# A minibinder interface with a YCII-related domain-containing protein

The target is a YCII-related domain-containing protein.

Target sequence: MTRYVFLMYDSEDWYNTADEHAIVDEFALHEQFMEAVRAAGADVVGGEALERSSAASTVRRGATGAGGSGSPEPLVTDGPFADTKEALGGFYVIDAPDLDVALRLARVCPAGTVEVRPVMQMPDDAG

Starting binder sequence: GEPSRAERIIHALFAAMRLAARTGDPERAARELARRVPPEDRPELRRILRETTEGTLGELARAFFRAER

Here is the predicted structure of the unmutated complex.
Amino acid sequence: MTRYVFLMYDSEDWYNTADEHAIVDEFALHEQFMEAVRAAGADVVGGEALERSSAASTVRRGATGAGGSGSPEPLVTDGPFADTKEALGGFYVIDAPDLDVALRLARVCPAGTVEVRPVMQMPDDAG
Amino acid sequence: GEPSRAERIIHALFAAMRLAARTGDPERAARELARRVPPEDRPELRRILRETTEGTLGELARAFFRAER
């Protein structure tokens, strides 16, 4: 088993146009995805739906040295790190047998774009 | 606020469904859902939950309506 993060990106225009039926259908797609994960011998071990990108804050570590006599402070800006057409809307954490299985599952993950990133493997102690 | 009603409900439903799946406790998940959805959004939430019958969302819906009685 290898652990993957499925980073789910979507256009946020969907939130402006979705009605009750669209919401029900979206959750049905997520239920179907969870069943496909189990049927493939994989497991959903975590995940979250995130707030809209306008709720994000970005903190950048400041460089040492500086334009003054004091230590630099981190920069905090409103908004997400990346300015893209699709915003990060959520993620799943999936244990899958290998990358080929993970990529097949990503094809049925209900998002406009899914980035599949392997999690660094820990020894036999996960915590 | 900036989030639409749909967005608020979707996020609350995701949070509650993950809690139900992790704990196997739809009653606890229904309480989390109620905490996250303000009264002004409850009519739309109820319409969504009435349309669901299957899976974890269906169990959450039944627990939610039990708690409202």

All structures and binding effects here are model predictions, and experiments might show something different.

## The binder's first helix and the target's aromatic patch

The first variant changes the binder's leucine 13 to valine and ranks level with the starting design, which remains the baseline. Leu13 rests against the target's Phe27. The variant cannot be placed reliably on the target, so it is unclear whether the shorter valine still reaches that ring.

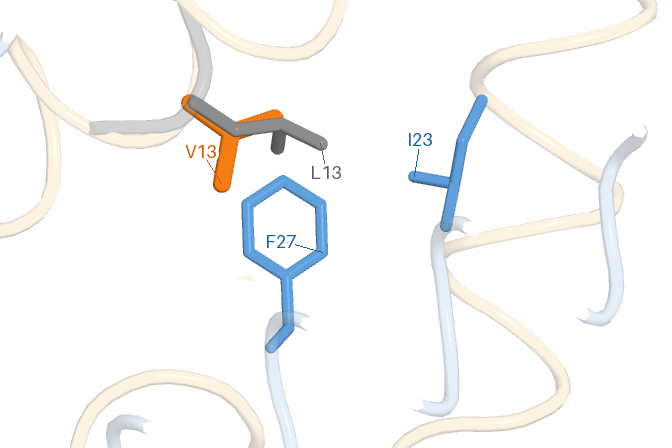
Leucine 13 to valine near the target's Ile23 and Phe27, with the old side chain in gray, the new one in orange and target residues in blue. These views use one predicted model apiece and draw its polar contacts as dashes; only those that persist from model to model count as bonds in the text.

Mutating isoleucine 10 to leucine is predicted to weaken binding, and the baseline stays. Ile10 lies against a hydrophobic patch formed by the target's Trp14, Tyr15, Ile23 and Phe27. Leucine has the same volume but branches farther from the backbone, so shape may matter here, although no dependable model shows where it would sit.

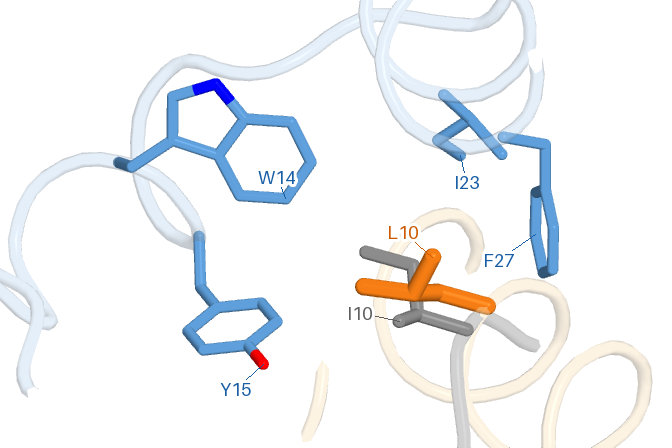
Isoleucine 10 to leucine among the target's Trp14, Tyr15, Ile23 and Phe27.

Changing leucine 13 to methionine leaves the ranking about the same. The flexible methionine meets the target's Phe27 just as leucine does, which suggests that either nonpolar side chain can cover this part of the ring. Leu13 is retained.

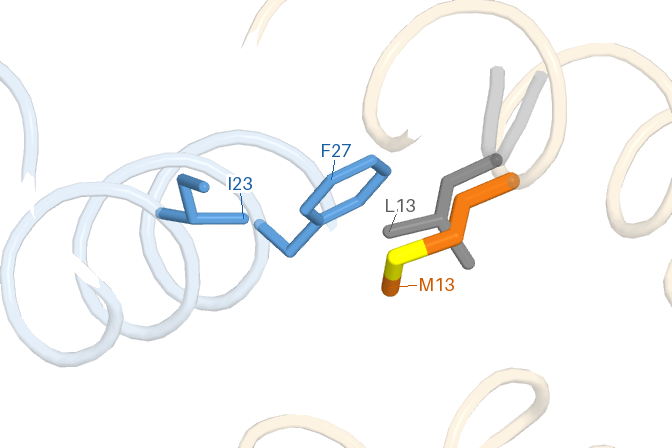
Leucine 13 to methionine beside the target's Ile23 and Phe27.

## The third helix and the polar margins

The mutation of isoleucine 48 to valine brings no appreciable predicted change and is not kept. From the binder's third helix, Ile48 touches the target's Glu20, Ile23 and Val24. Valine, one carbon smaller, still reaches Glu20 and Ile23 but lets go of Val24, a contact that appears dispensable.

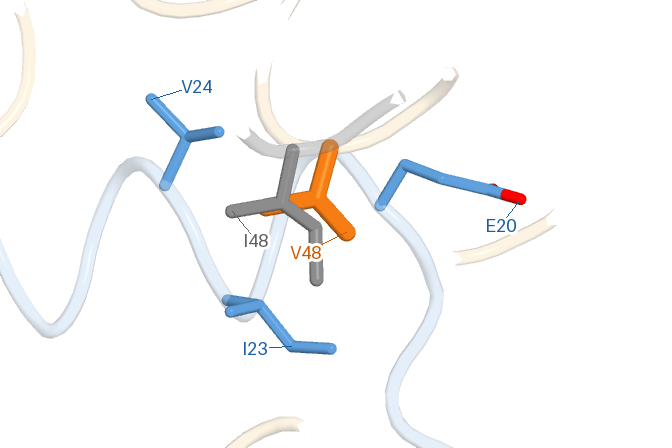
Isoleucine 48 to valine facing the target's Glu20, Ile23 and Val24.

A variant combining histidine 11 to aspartate with arginine 18 to glutamine ranks alongside the baseline, which stands. His11 forms hydrogen bonds with the target's Glu51 and the backbone of Leu50. The binder's Arg18 lies along the target's Gly47 and Glu48, hydrogen bonding to the Gly47 backbone. The variant's placement is too uncertain to tell what replaces these interactions.

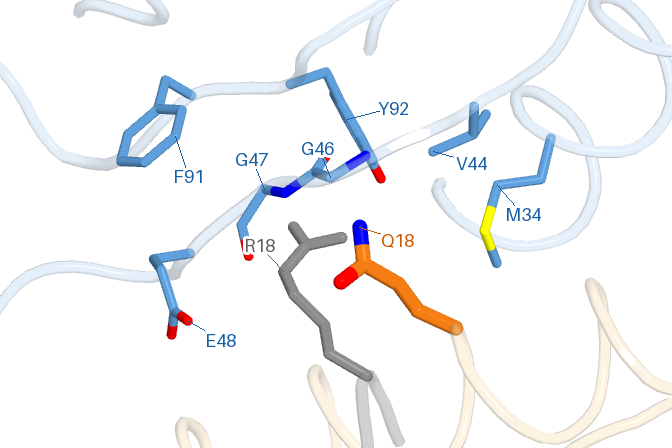
Arginine 18 to glutamine near target residues including Gly46, Gly47 and Glu48.

Histidine 11 to arginine is also neutral in the ranking, so His11 stays. A positive side chain could in principle pair with the target's Glu51, histidine's hydrogen-bond partner, but no trustworthy structure emerges to support that idea.

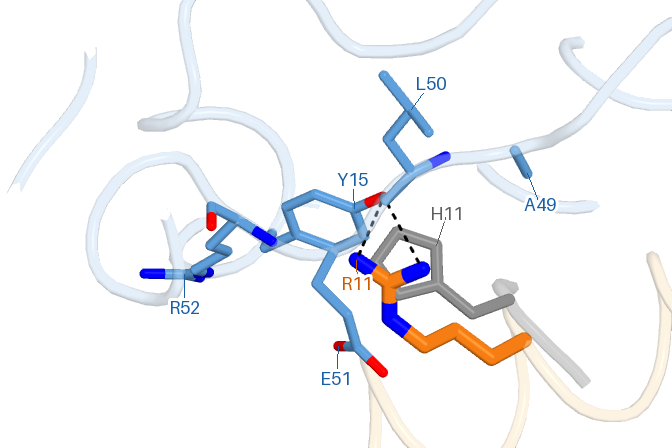
Histidine 11 to arginine beside the target's Tyr15, Leu50, Glu51 and Arg52.

Pairing alanine 6 to leucine with isoleucine 48 to valine gives neither a predicted gain nor a loss. Leu6 settles against the target's Ile23, which alanine only grazes, while Val48 again gives up the target's Val24. The binder's Ser4 also loses its hydrogen bond to the backbone of the target's Tyr15. These changes may offset one another or may each matter little, and neither mutation is carried forward.

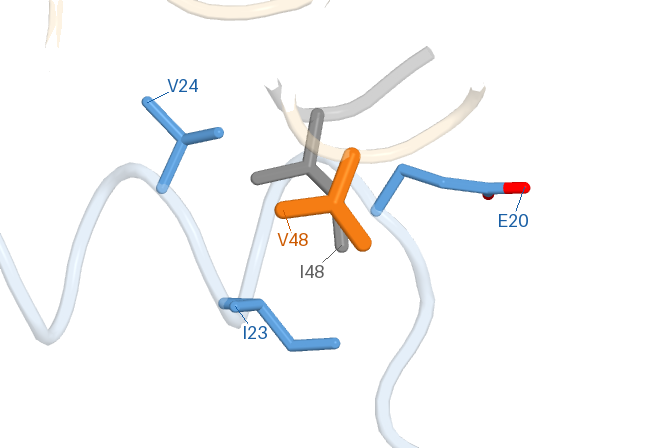
Isoleucine 48 to valine in the paired variant, with the target's Glu20, Ile23 and Val24.

Changing glutamate 2 to glutamine makes no real difference to the ranking, and the baseline is unchanged. Glu2 sits in the binder's opening loop and merely brushes the target's Arg52, while glutamine finds no lasting partner. A charge this loosely engaged probably contributes little.

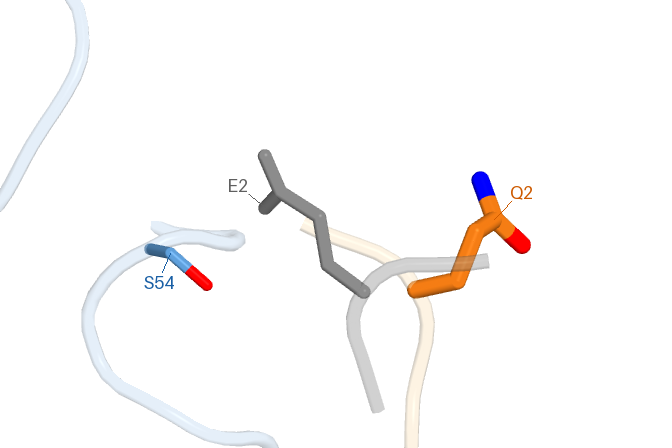
Glutamate 2 to glutamine, shown with the target's Ser54.

## The nonpolar surface around the target's Ile23 and Phe27

Mutating isoleucine 10 to valine is predicted to strengthen binding, and this variant becomes the baseline. Val10 keeps the contacts with the target's Trp14, Tyr15, Ile23 and Phe27, while the binder's His11 loses its hydrogen bond to the target's Leu50 backbone. The contacts alone do not explain the gain. Given the loss with leucine, one reading is that this patch prefers a compact nonpolar side chain branched next to the backbone.

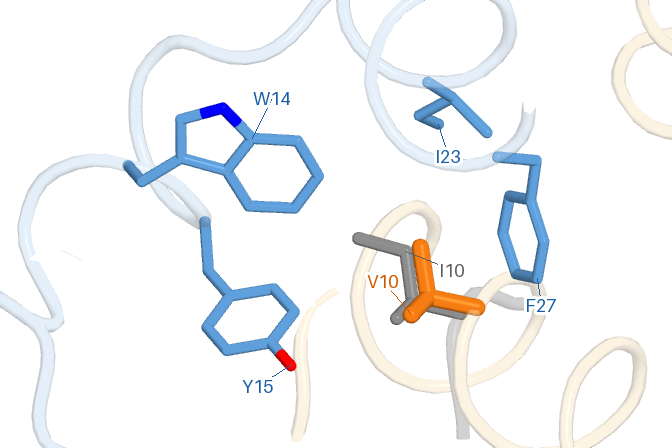
Isoleucine 10 to valine among the target's Trp14, Tyr15, Ile23 and Phe27.

On this new baseline, isoleucine 48 to valine again ranks about the same. Contact with the target's Val24 disappears as before, and so does a salt bridge between the binder's Arg47 and the target's Glu20. The position seems to tolerate a small trim, but Ile48 stays.

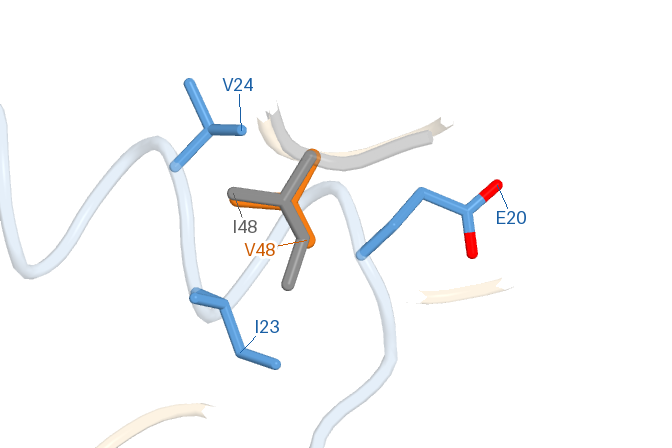
Isoleucine 48 to valine next to the target's Glu20, Ile23 and Val24.

The mutation of threonine 52 to leucine produces a large predicted gain and joins Val10 in the baseline. Thr52, in the loop after the third helix, has no persistent contact with the target, whereas leucine reaches the target's Val24 and Phe27. Covering these hydrophobic side chains would shield them from water, a likely source of the gain.

The first helix adjusts too: the binder's Phe14 adds contacts with the target's Glu48 and Tyr92, and its Met17 meets the target's His30. Hydrogen bonds from the binder's Ser4 and Arg18 to the target's backbone are lost, so the added packing appears to outweigh them.

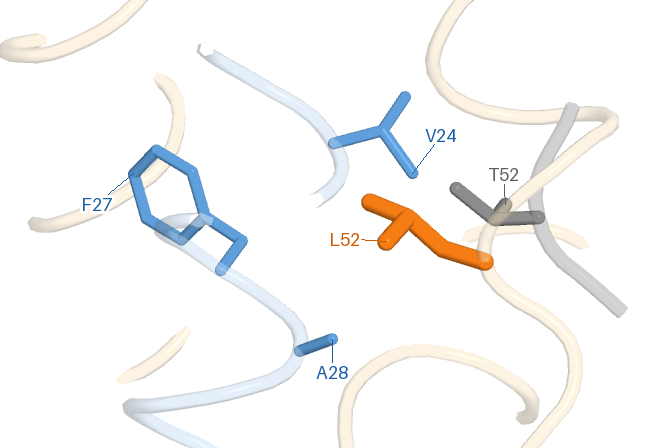
Threonine 52 to leucine beside the target's Val24, Phe27 and Ala28.

With valine 10 to threonine and isoleucine 48 to arginine together, the modelled interface deteriorates sharply, and both are dropped. Threonine resembles valine in shape but carries a hydroxyl, and of its hydrophobic patch it retains only the target's Ile23. Arg48 leaves the target's Ile23 and Val24 and scarcely reaches Glu20, despite their opposite charges.

The whole binder shifts, bringing its Phe14 against the target's Trp14 and Tyr15. Polar groups are costly to bury against a nonpolar surface, which may explain the result, but the effects of the two mutations cannot be separated.

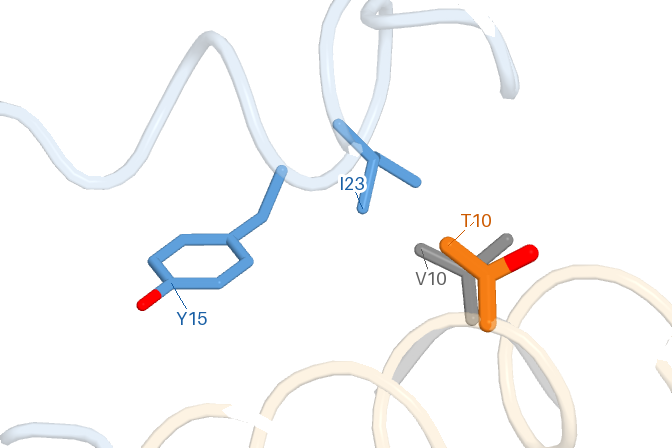
Valine 10 to threonine near the target's Tyr15 and Ile23, with the old binder superimposed on the new pose.

## Along the target's helix and onto its strands

A variant changing glycine 55 to histidine ranks worse and is set aside. In the loop before the fourth helix, Gly55 only skims the target's Glu31, while histidine lies against the target's Glu35 and hydrogen bonds to it. Other hydrogen bonds appear as well, but the binder's Met17 loses the target's His30 and Met34. Polar bonds may be poor compensation for that packing, or the loop may need glycine's backbone freedom.

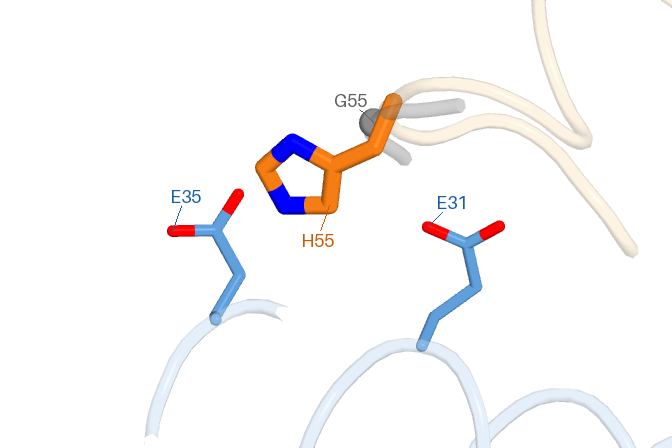
Glycine 55 to histidine near the target's Glu31 and Glu35.

Methionine 17 to arginine is predicted to destabilize the complex, so Met17 remains. Methionine spreads across the target's Phe27, His30 and Met34, and arginine trades those contacts for a salt bridge with the target's Glu31. The binder's Phe14 also loses the target's Glu48 and Tyr92. Charged groups must shed water to pair, so the salt bridge probably returns less than the packing it displaces.

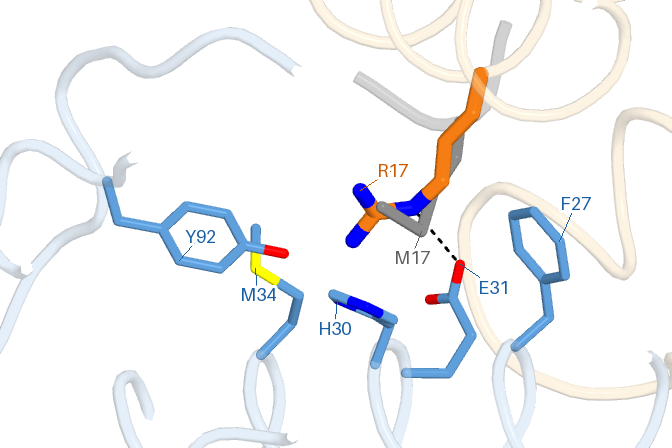
Methionine 17 to arginine among the target's Phe27, His30, Glu31, Met34 and Tyr92.

Changing the binder's glutamate 51 to phenylalanine brings a predicted loss and is not kept. At this third-helix position, both side chains touch only the target's Val24, so the contacts offer no clear cause. The site may be largely exposed to water, which would suit a carboxylate better than an aromatic ring.

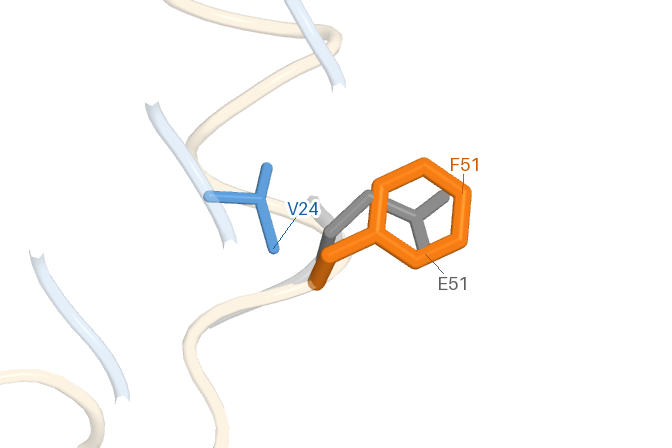
The binder's glutamate 51 to phenylalanine, beside the target's Val24.

The variant carrying phenylalanine 14 to tryptophan ranks worse, and Phe14 stays. Phenylalanine spans the target's helix and strands, touching Phe27, His30, Gly47, Glu48, Ala49 and Tyr92. Tryptophan keeps all but Gly47, while the binder's Met17, a helical turn away, loses the target's Phe27 and His30. The larger ring may crowd its neighbor out of position.

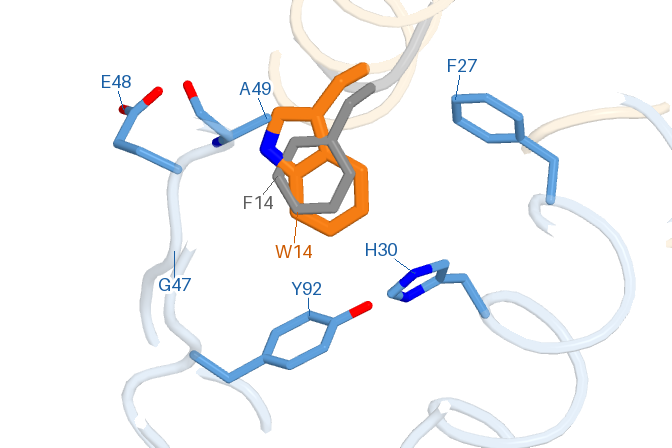
Phenylalanine 14 to tryptophan among the target's Phe27, His30, Gly47, Glu48, Ala49 and Tyr92.

With arginine 18 to valine and glutamate 44 to serine together, the modelled interface improves, and both enter the baseline. In the preceding baseline Arg18 has only glancing contact with the target, whereas Val18 sits on the target's Gly46 and Gly47. Glycines leave a strand's backbone uncovered, so a short nonpolar side chain can approach closely.

In the third helix, Glu44 holds a negative charge near the target's Glu20, and serine replaces that likely repulsion with a hydrogen bond. The binder's Phe14, Met17 and Ala21 also gain contacts with the target's Met8, Tyr92 and Met34, respectively. Either mutation could account for the gain, since neither is examined alone.

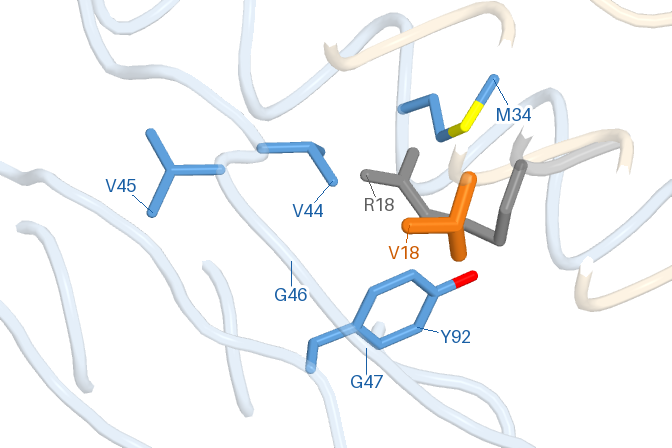
Arginine 18 to valine near the target's Met34, Val44, Val45, Gly46, Gly47 and Tyr92.

Mutating isoleucine 9 to valine leaves the ranking essentially unchanged, and Ile9 is retained. This first-helix residue lies just within reach of the target's Ile23, and valine makes no consistent contact. The position seems peripheral to recognition.

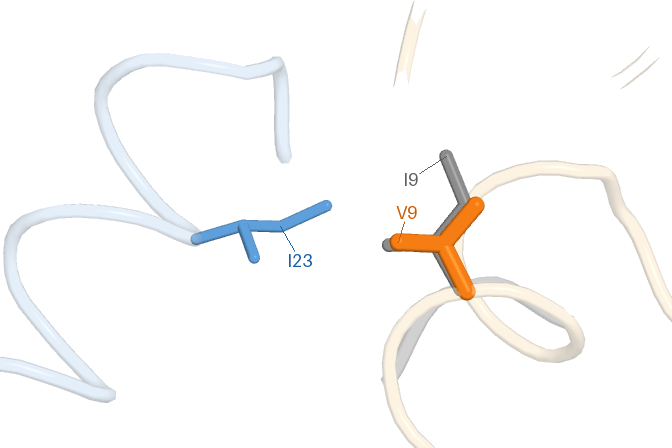
Isoleucine 9 to valine, shown with the target's Ile23.

## The interface as a whole

The best design combines isoleucine 10 to valine, arginine 18 to valine, glutamate 44 to serine and threonine 52 to leucine. It ranks far better than the starting design, and its interface is predicted with confidence.

Final binder sequence: GEPSRAERIVHALFAAMVLAARTGDPERAARELARRVPPEDRPSLRRILRELTEGTLGELARAFFRAER

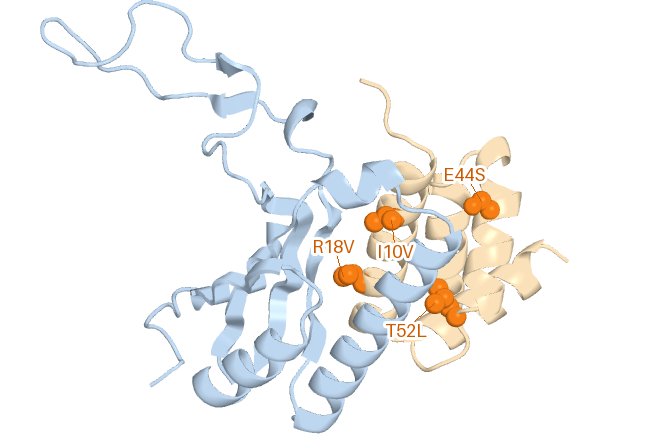
The whole final complex, with the target in pale blue, the binder in pale orange and side chains that differ from the start as orange spheres.

The predictions favor well-fitted nonpolar side chains around the target's Phe27. On the binder, that means a compact valine at position 10, phenylalanine rather than tryptophan at 14, methionine rather than arginine at 17, and especially leucine at 52, which also covers the target's Val24. Binder positions 13 and 48 tolerate the conservative nonpolar replacements tried.

Toward the edges, the predictions favor the combination of a short nonpolar residue at binder position 18, over the target's strand glycines, and a small neutral hydrogen-bonding residue at 44, beside the target's Glu20. The best model also keeps a salt bridge from the binder's Arg47 to that glutamate, and backbone hydrogen bonds from the binder's Thr56 and Leu57 to the target's Glu31.

The predictions disfavor leucine at binder position 10, polar residues at 10 and 48 together, phenylalanine at 51 and histidine at 55. On this target, a new hydrogen bond or salt bridge appears to be a poor trade when it costs the packing of the binder's Met17.